The target was a DUF5071 domain-containing protein from Lachnospiraceae, possibly a single domain of a longer chain. Its binding site consisted of largely hydrophobic helical surfaces and adjoining loops, bordered by acidic residues.

Target sequence: MTVDIDTLYEMLDEEQPIEIQEAALREARKIKSLSVLMQPVEYKLSWKNCAKVICEKNDEELNNYTYEMLEWLQDLNWPGAFLIMERLEKMDPQLLVHAFIYKVK

Starting 90-residue minibinder: MDVEEYMLRYSRAFLRLYVRLFAMMRNFLASGSGRISRRDYREVRRFIEENFPDIDADEFLRLFRRYLRRGEPGNNNFLFDIFRRLLERQ

In silico complex, binder last:
Amino acid sequence: MTVDIDTLYEMLDEEQPIEIQEAALREARKIKSLSVLMQPVEYKLSWKNCAKVICEKNDEELNNYTYEMLEWLQDLNWPGAFLIMERLEKMDPQLLVHAFIYKVK
Amino acid sequence: MDVEEYMLRYSRAFLRLYVRLFAMMRNFLASGSGRISRRDYREVRRFIEENFPDIDADEFLRLFRRYLRRGEPGNNNFLFDIFRRLLERQ
Repeated sequence: MTVDIDTLYEMLDEEQPIEIQEAALREARKIKSLSVLMQPVEYKLSWKNCAKVICEKNDEELNNYTYEMLEWLQDLNWPGAFLIMERLEKMDPQLLVHAFIYKVK
Repeated sequence: MDVEEYMLRYSRAFLRLYVRLFAMMRNFLASGSGRISRRDYREVRRFIEENFPDIDADEFLRLFRRYLRRGEPGNNNFLFDIFRRLLERQ
């Protein structure tokens, strides 16, 4: 990945031409740290495409991010929130329940 | 029954309840009235009655209202806490 992250968020903007969004999605799928895709501050119009990439990941990949995914559901009007909700509904119940039990050290 | 086992059994219902409760909290804060609207109360009550047969929905909503009044919405484990309290009374 050779584009900087701010440029990537601008390309992920849902109002971009579809060809730009598709190129950005291909680059975003290469990102290893999913925290980068979790409701990026200042780039709310990228959230729907960020959610699409997140929803492609398997349960093992998402296991450490279920808390952030639940926070996305605090307002279903937020871009991507419905996609995140549908993805969580398909998640292994053991992993999903853990997200409701906040672990404090 | 242990609250974690209960949550595992009804995990998708918990997710759907979570979403509804945040919608209710937003409406509660936006209204400024200090009261849960009749529409929101009935909608959540019905959802609990339909999906959580071992849970007294009116008692759930009474406990939830206390969380709203005390300003504890930043505690994301409130569902765990309320259900633990309700299940311990059986």

All complexes were modelled, and every binding outcome was predicted from them rather than measured. The binder met the target through its first and fourth helices. Each mutant was built on and compared with the template, the best design up to that point. All mutations were in the binder.

## Mutant 1: L15I, N76F

Binder L15 (first helix) lay against target L88, E89, L96 and F100, and N76 (fourth helix) against target Y67. Provided both mutations were present, the binder's hold was predicted to loosen. I15 kept the same partners, while F76 also reached target L70, E71 and K103. These contacts did not explain the loss.

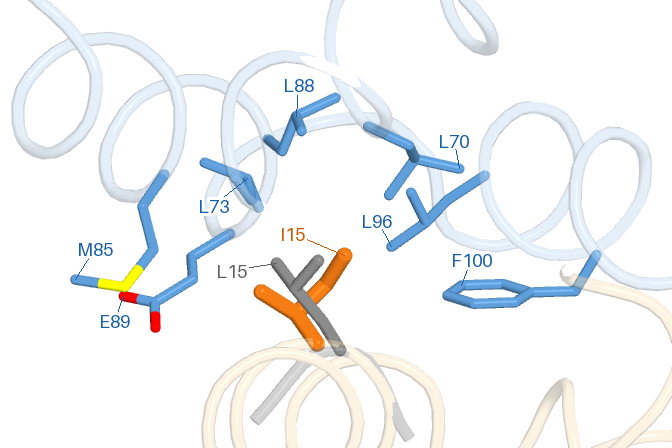
L15I near target L88, E89, L96 and F100, with the old side chain gray, the new one orange and target residues blue. Dashes in these pictures mark polar contacts in a single prediction; a bond that most other predictions lack is treated as absent in the text.

## Mutant 2: L8V, G74S

Binder L8, in the first helix, touched target P93, Q94 and V97; G74, in a loop, had no stable partner. Introducing the pair greatly raised predicted affinity, and this mutant became the template. V8 kept the leucine's partners and S74 grazed target Y67. Binder L15 and Y18 gained contact with target L73, and Y18 hydrogen-bonded to target Q74. The shorter valine may have let the helix settle, or serine may have steadied the loop.

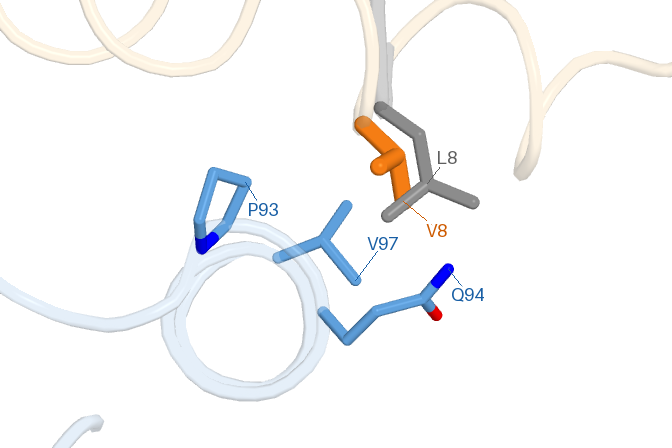
L8V beside target P93, Q94 and V97.

## Mutant 3: S11Q, S74V

Binder S11 rested on target P93, and S74 brushed target Y67. The expectation from modelling was that these mutations greatly weakened binding. Q11 hydrogen-bonded to the target backbone at L88, E89 and M91, but V74 lost its contact, and binder F14 and L15 left target F100 and L73, respectively. The longer glutamine may have displaced the helix.

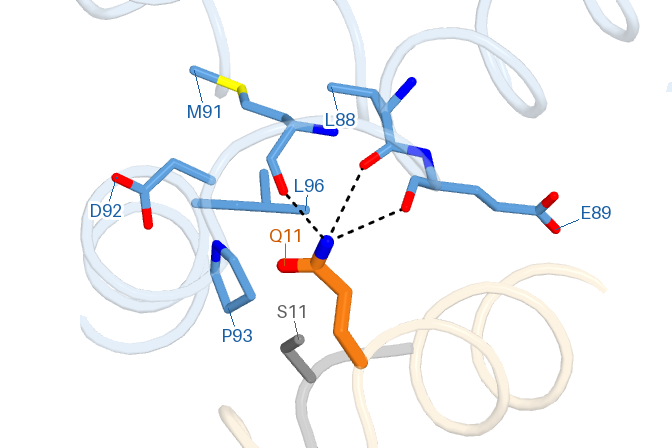
S11Q among target L88, E89, M91 and P93.

## Mutant 4: R12K, L15A, R26Y, F80Y

Binder R12 and R26 hydrogen-bonded to the target backbone at E89 and Q74, respectively. L15 occupied the target patch around L73, L88 and F100, and F80 met target I101. With all four mutations, the modelled hold loosened sharply. No reliable binding arrangement emerged, so any cause was conjectural, though alanine would have left much of the leucine's space empty.

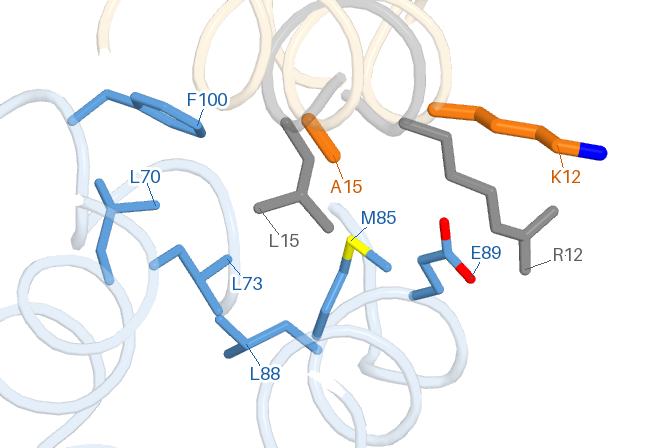
L15A and R12K, overlaid on the template's pose, near target L73, L88, E89 and F100.

## Mutant 5: F14M, F22I, R26E, N77S

Binder F14 touched target F100, F22 met target Q74, R26 engaged target Q74 and D75, and N77 touched target I101. Introducing these mutations greatly lowered predicted affinity. M14 and I22 kept their partners, S77 only skimmed target F100, and E26 lost the arginine's hydrogen bond. A negative charge near target D75 was a plausible cause.

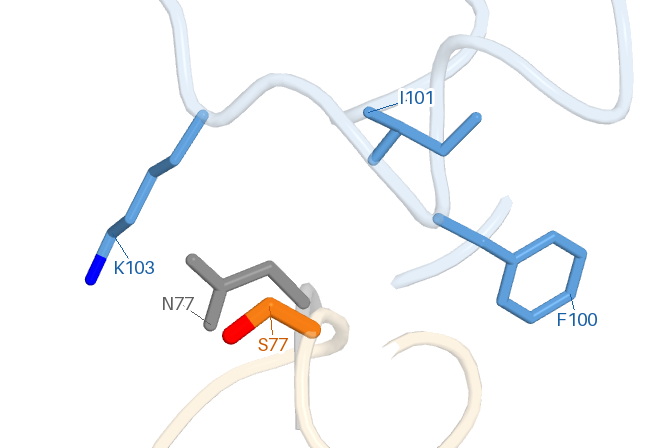
N77S near target F100, I101 and K103.

## Mutant 6: S11A, F14A, F22Q, M25R

Along the first helix, binder S11, F14 and F22 contacted target P93, F100 and Q74, respectively, while M25 had no lasting contact. The prediction was that these mutations strengthened binding, and all four entered the template. The first three positions kept their partners, and R25 grazed target Q74. Binder N76 gained a hydrogen bond to the target backbone at A99, although Y18 lost target Q74. Helix-favoring alanines may have suited the close approach to the target, but no mutation was tested alone.

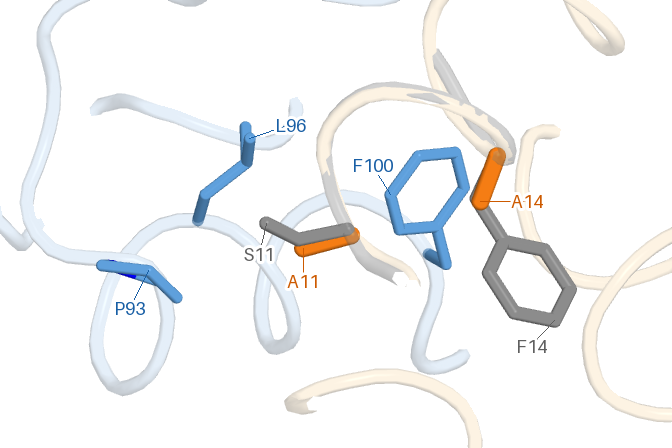
S11A and F14A facing target P93, L96 and F100.

## Mutant 7: A11D, R12K, R16Q, R25Q

Binder A11 sat on target P93, R16 formed a salt bridge with target E89, and R12 and R25 lightly touched target E89 and Q74, respectively. Once these mutations were present, the predicted hold loosened. D11 and K12 kept their partners, but Q16 gave up the salt bridge and Q25 lost contact. Reduced positive charge probably suited this acidic edge poorly.

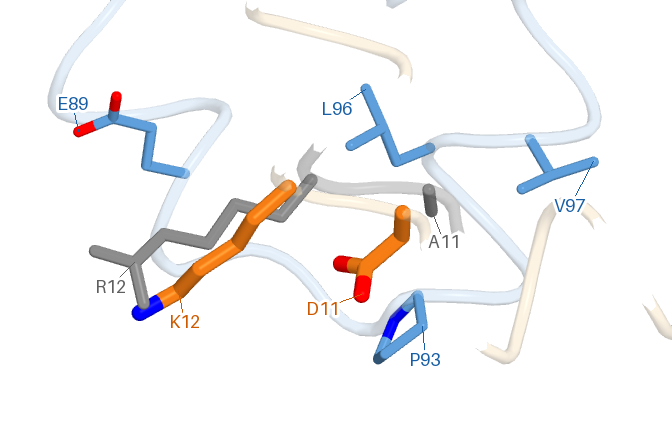
A11D and R12K near target E89, P93 and L96.

## Mutant 8: N76V, N77S

Binder N76 lay against target Y67 and L70 and hydrogen-bonded to target Y67 and A99; N77 skirted several residues, including target F100 and I101. Introducing the pair left predicted affinity about the same, and the template was retained. V76 preserved the packing without the hydrogen bonds, and S77 grazed target F100. Those bonds thus appeared dispensable, perhaps offset by valine's nonpolar surface.

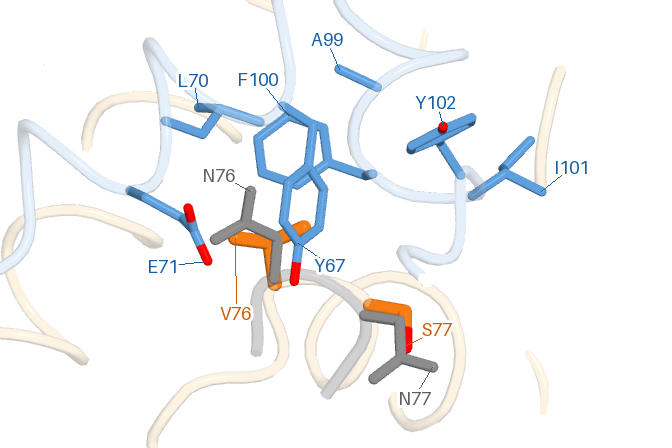
N76V and N77S near target Y67, L70, A99 and F100.

## Mutant 9: R16K, Y18R, R26L, N77D

Binder R16 and R26 formed salt bridges with target E89 and D75, respectively. Y18 covered target L70, L73 and F100, while N77 was peripheral. The models suggested that these mutations greatly weakened binding. R18 paired with target E71 but left target L73, both original salt bridges disappeared, and D77 only brushed target F100. The new ion pair apparently could not compensate.

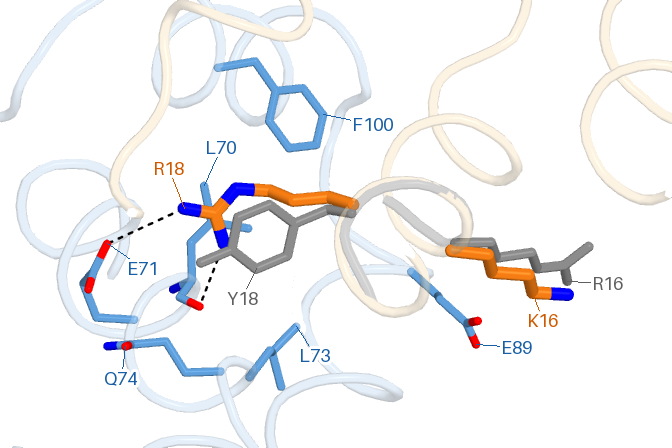
Y18R and R16K near target L70, E71, L73 and E89.

## Mutant 10: N77S, R84A

In the fourth helix, binder N77 made only glancing contacts, and R84 had no stable ones. With both mutations, the binder was expected to hold about as firmly, and the template stood. S77 remained marginal and A84 stayed clear of the target, suggesting that neither position contributed much.

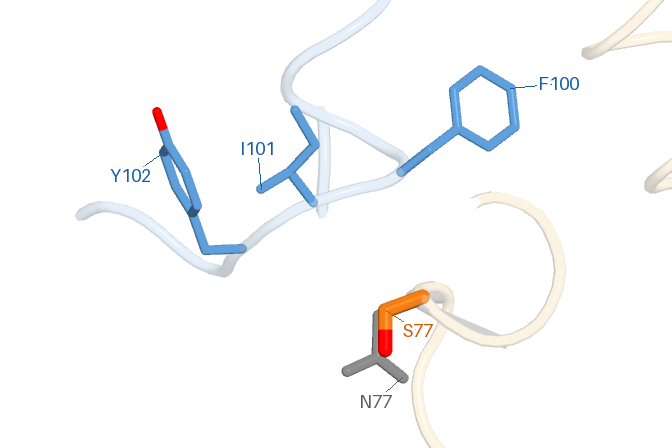
N77S beside target F100, I101 and Y102.

## Mutant 11: V8W, F80V

Binder V8 fitted against target P93, Q94 and V97, and F80 against target I101. Introducing the pair lowered computed affinity. W8 lost target V97, while V80 exchanged target I101 for F100. Tryptophan may have been too bulky, or valine too short to replace the ring.

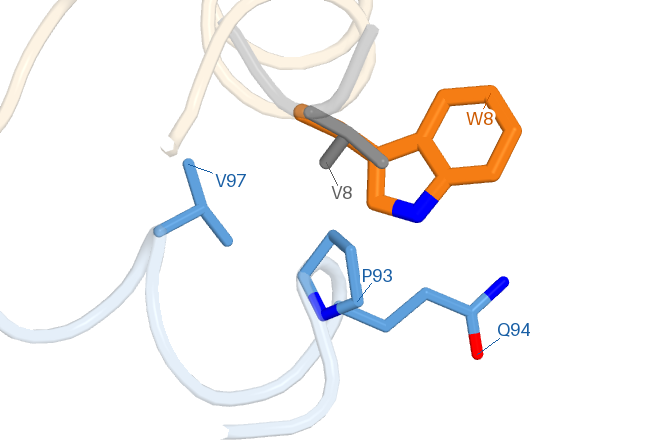
V8W against target P93, Q94 and V97.

## Mutant 12: N76F, N77Y

Binder N76 hydrogen-bonded to target Y67 and A99, with N77 at the rim. The prediction was that the two aromatic mutations weakened binding. F76 traded those bonds for wider packing and Y77 only grazed target F100, while binder A14 and Y18 lost target F100 and L73, respectively. Together with mutant 1, this suggested that a ring at position 76 disturbed the fit.

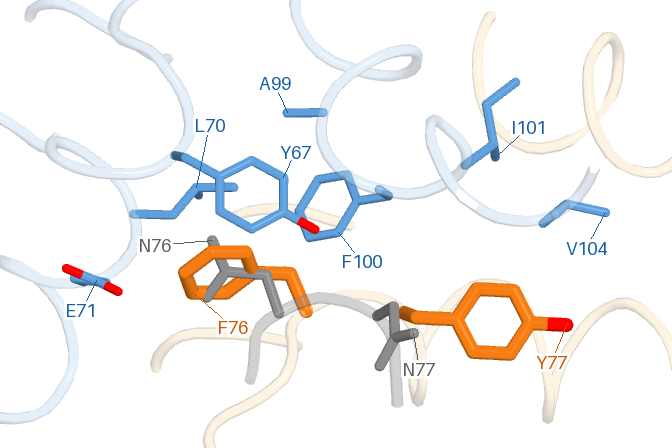
N76F and N77Y near target Y67, L70, E71 and F100.

## Mutant 13: A11L, L15W

Binder A11 contacted target P93 and, one turn along, L15 contacted target L88 and E89. Provided both were enlarged, the hold was predicted to loosen drastically. The complex could not be modelled with confidence; the larger side chains may have overfilled the space between binder and target.

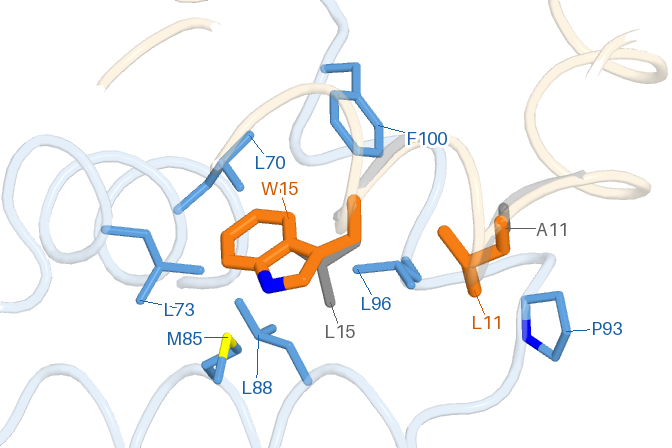
L15W and A11L, overlaid on the template's pose, near target L88, P93, L96 and F100.

## Mutant 14: Q22L, F80Q

Binder Q22 lay against target Q74, and F80 against target I101. Introducing these mutations greatly lowered predicted affinity. Both kept their partners, but binder R26 and N76 lost hydrogen bonds to target Q74 and Y67, respectively. Polar glutamine was probably a poor cover for the nonpolar target I101, although L22 could also have contributed.

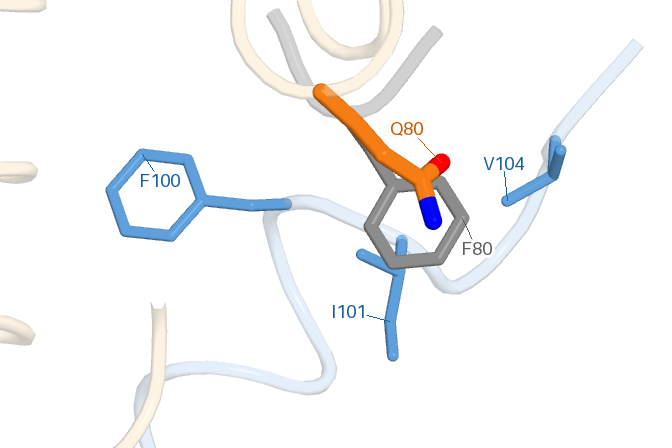
F80Q near target F100, I101 and V104.

## Mutant 15: A14F, N76V

Binder A14 rested on target F100, and N76 engaged target Y67, L70 and A99. The expectation was that this pair weakened binding. V76 packed without hydrogen bonds, while F14, despite its size, scarcely reached target F100. Because V76 had been tolerated in mutant 8, the restored phenylalanine was the likelier cause.

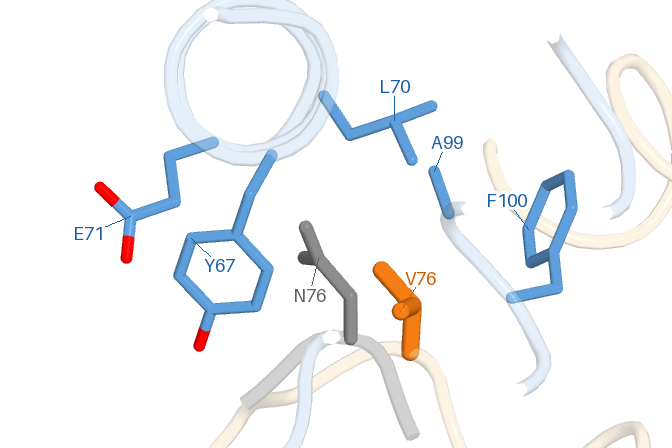
N76V among target Y67, L70, A99 and F100.

## Mutant 16: R12E, A14V, Q22E, F80Y

Binder R12 brushed target E89, while A14, Q22 and F80 contacted target F100, Q74 and I101, respectively. With these mutations present, the modelled hold loosened severely. No dependable pose was obtained. The added glutamates may have been repelled by the site's acidic border, though F80Y had also appeared in the similarly affected mutant 4.

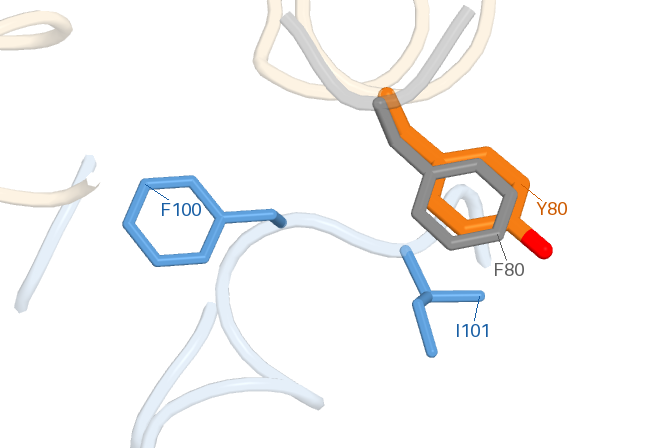
F80Y, overlaid on the template's pose, beside target F100 and I101.

## The final design

The best design was mutant 6, carrying L8V, S11A, F14A, F22Q, M25R and G74S. Its interface was modelled confidently, and it was predicted to bind far better than the starting design.

Final sequence: MDVEEYMVRYARAALRLYVRLQAMRRNFLASGSGRISRRDYREVRRFIEENFPDIDADEFLRLFRRYLRRGEPSNNNFLFDIFRRLLERQ

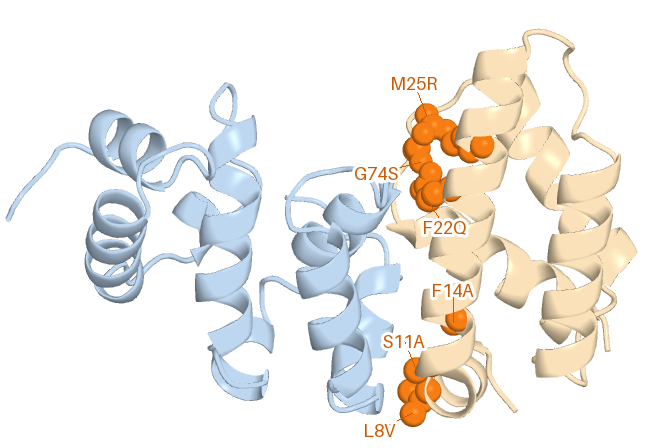
The final complex, with the target pale blue, the binder pale orange and side chains differing from the start as orange spheres.

Because mutations always came in groups, individual preferences remained inferences. The predictions favored a first helix with compact side chains at binder positions 8, 11 and 14, facing target P93, V97 and F100. Binder L15, Y18 and V19 covered the hydrophobic surface around target L70, L73 and L88, flanked by binder R16 and R26, which paired with target E89 and D75. On the fourth helix, the predictions favored asparagine or valine at position 76 against target Y67 and L70, with L79 on target F100 and phenylalanine at 80 on target I101; serine at 77 and alanine at 84 were tolerated. They disfavored bulk at binder positions 8, 11, 14 and 76, replacement of L15 or F80, and lost arginines or added acids near the target's carboxylates.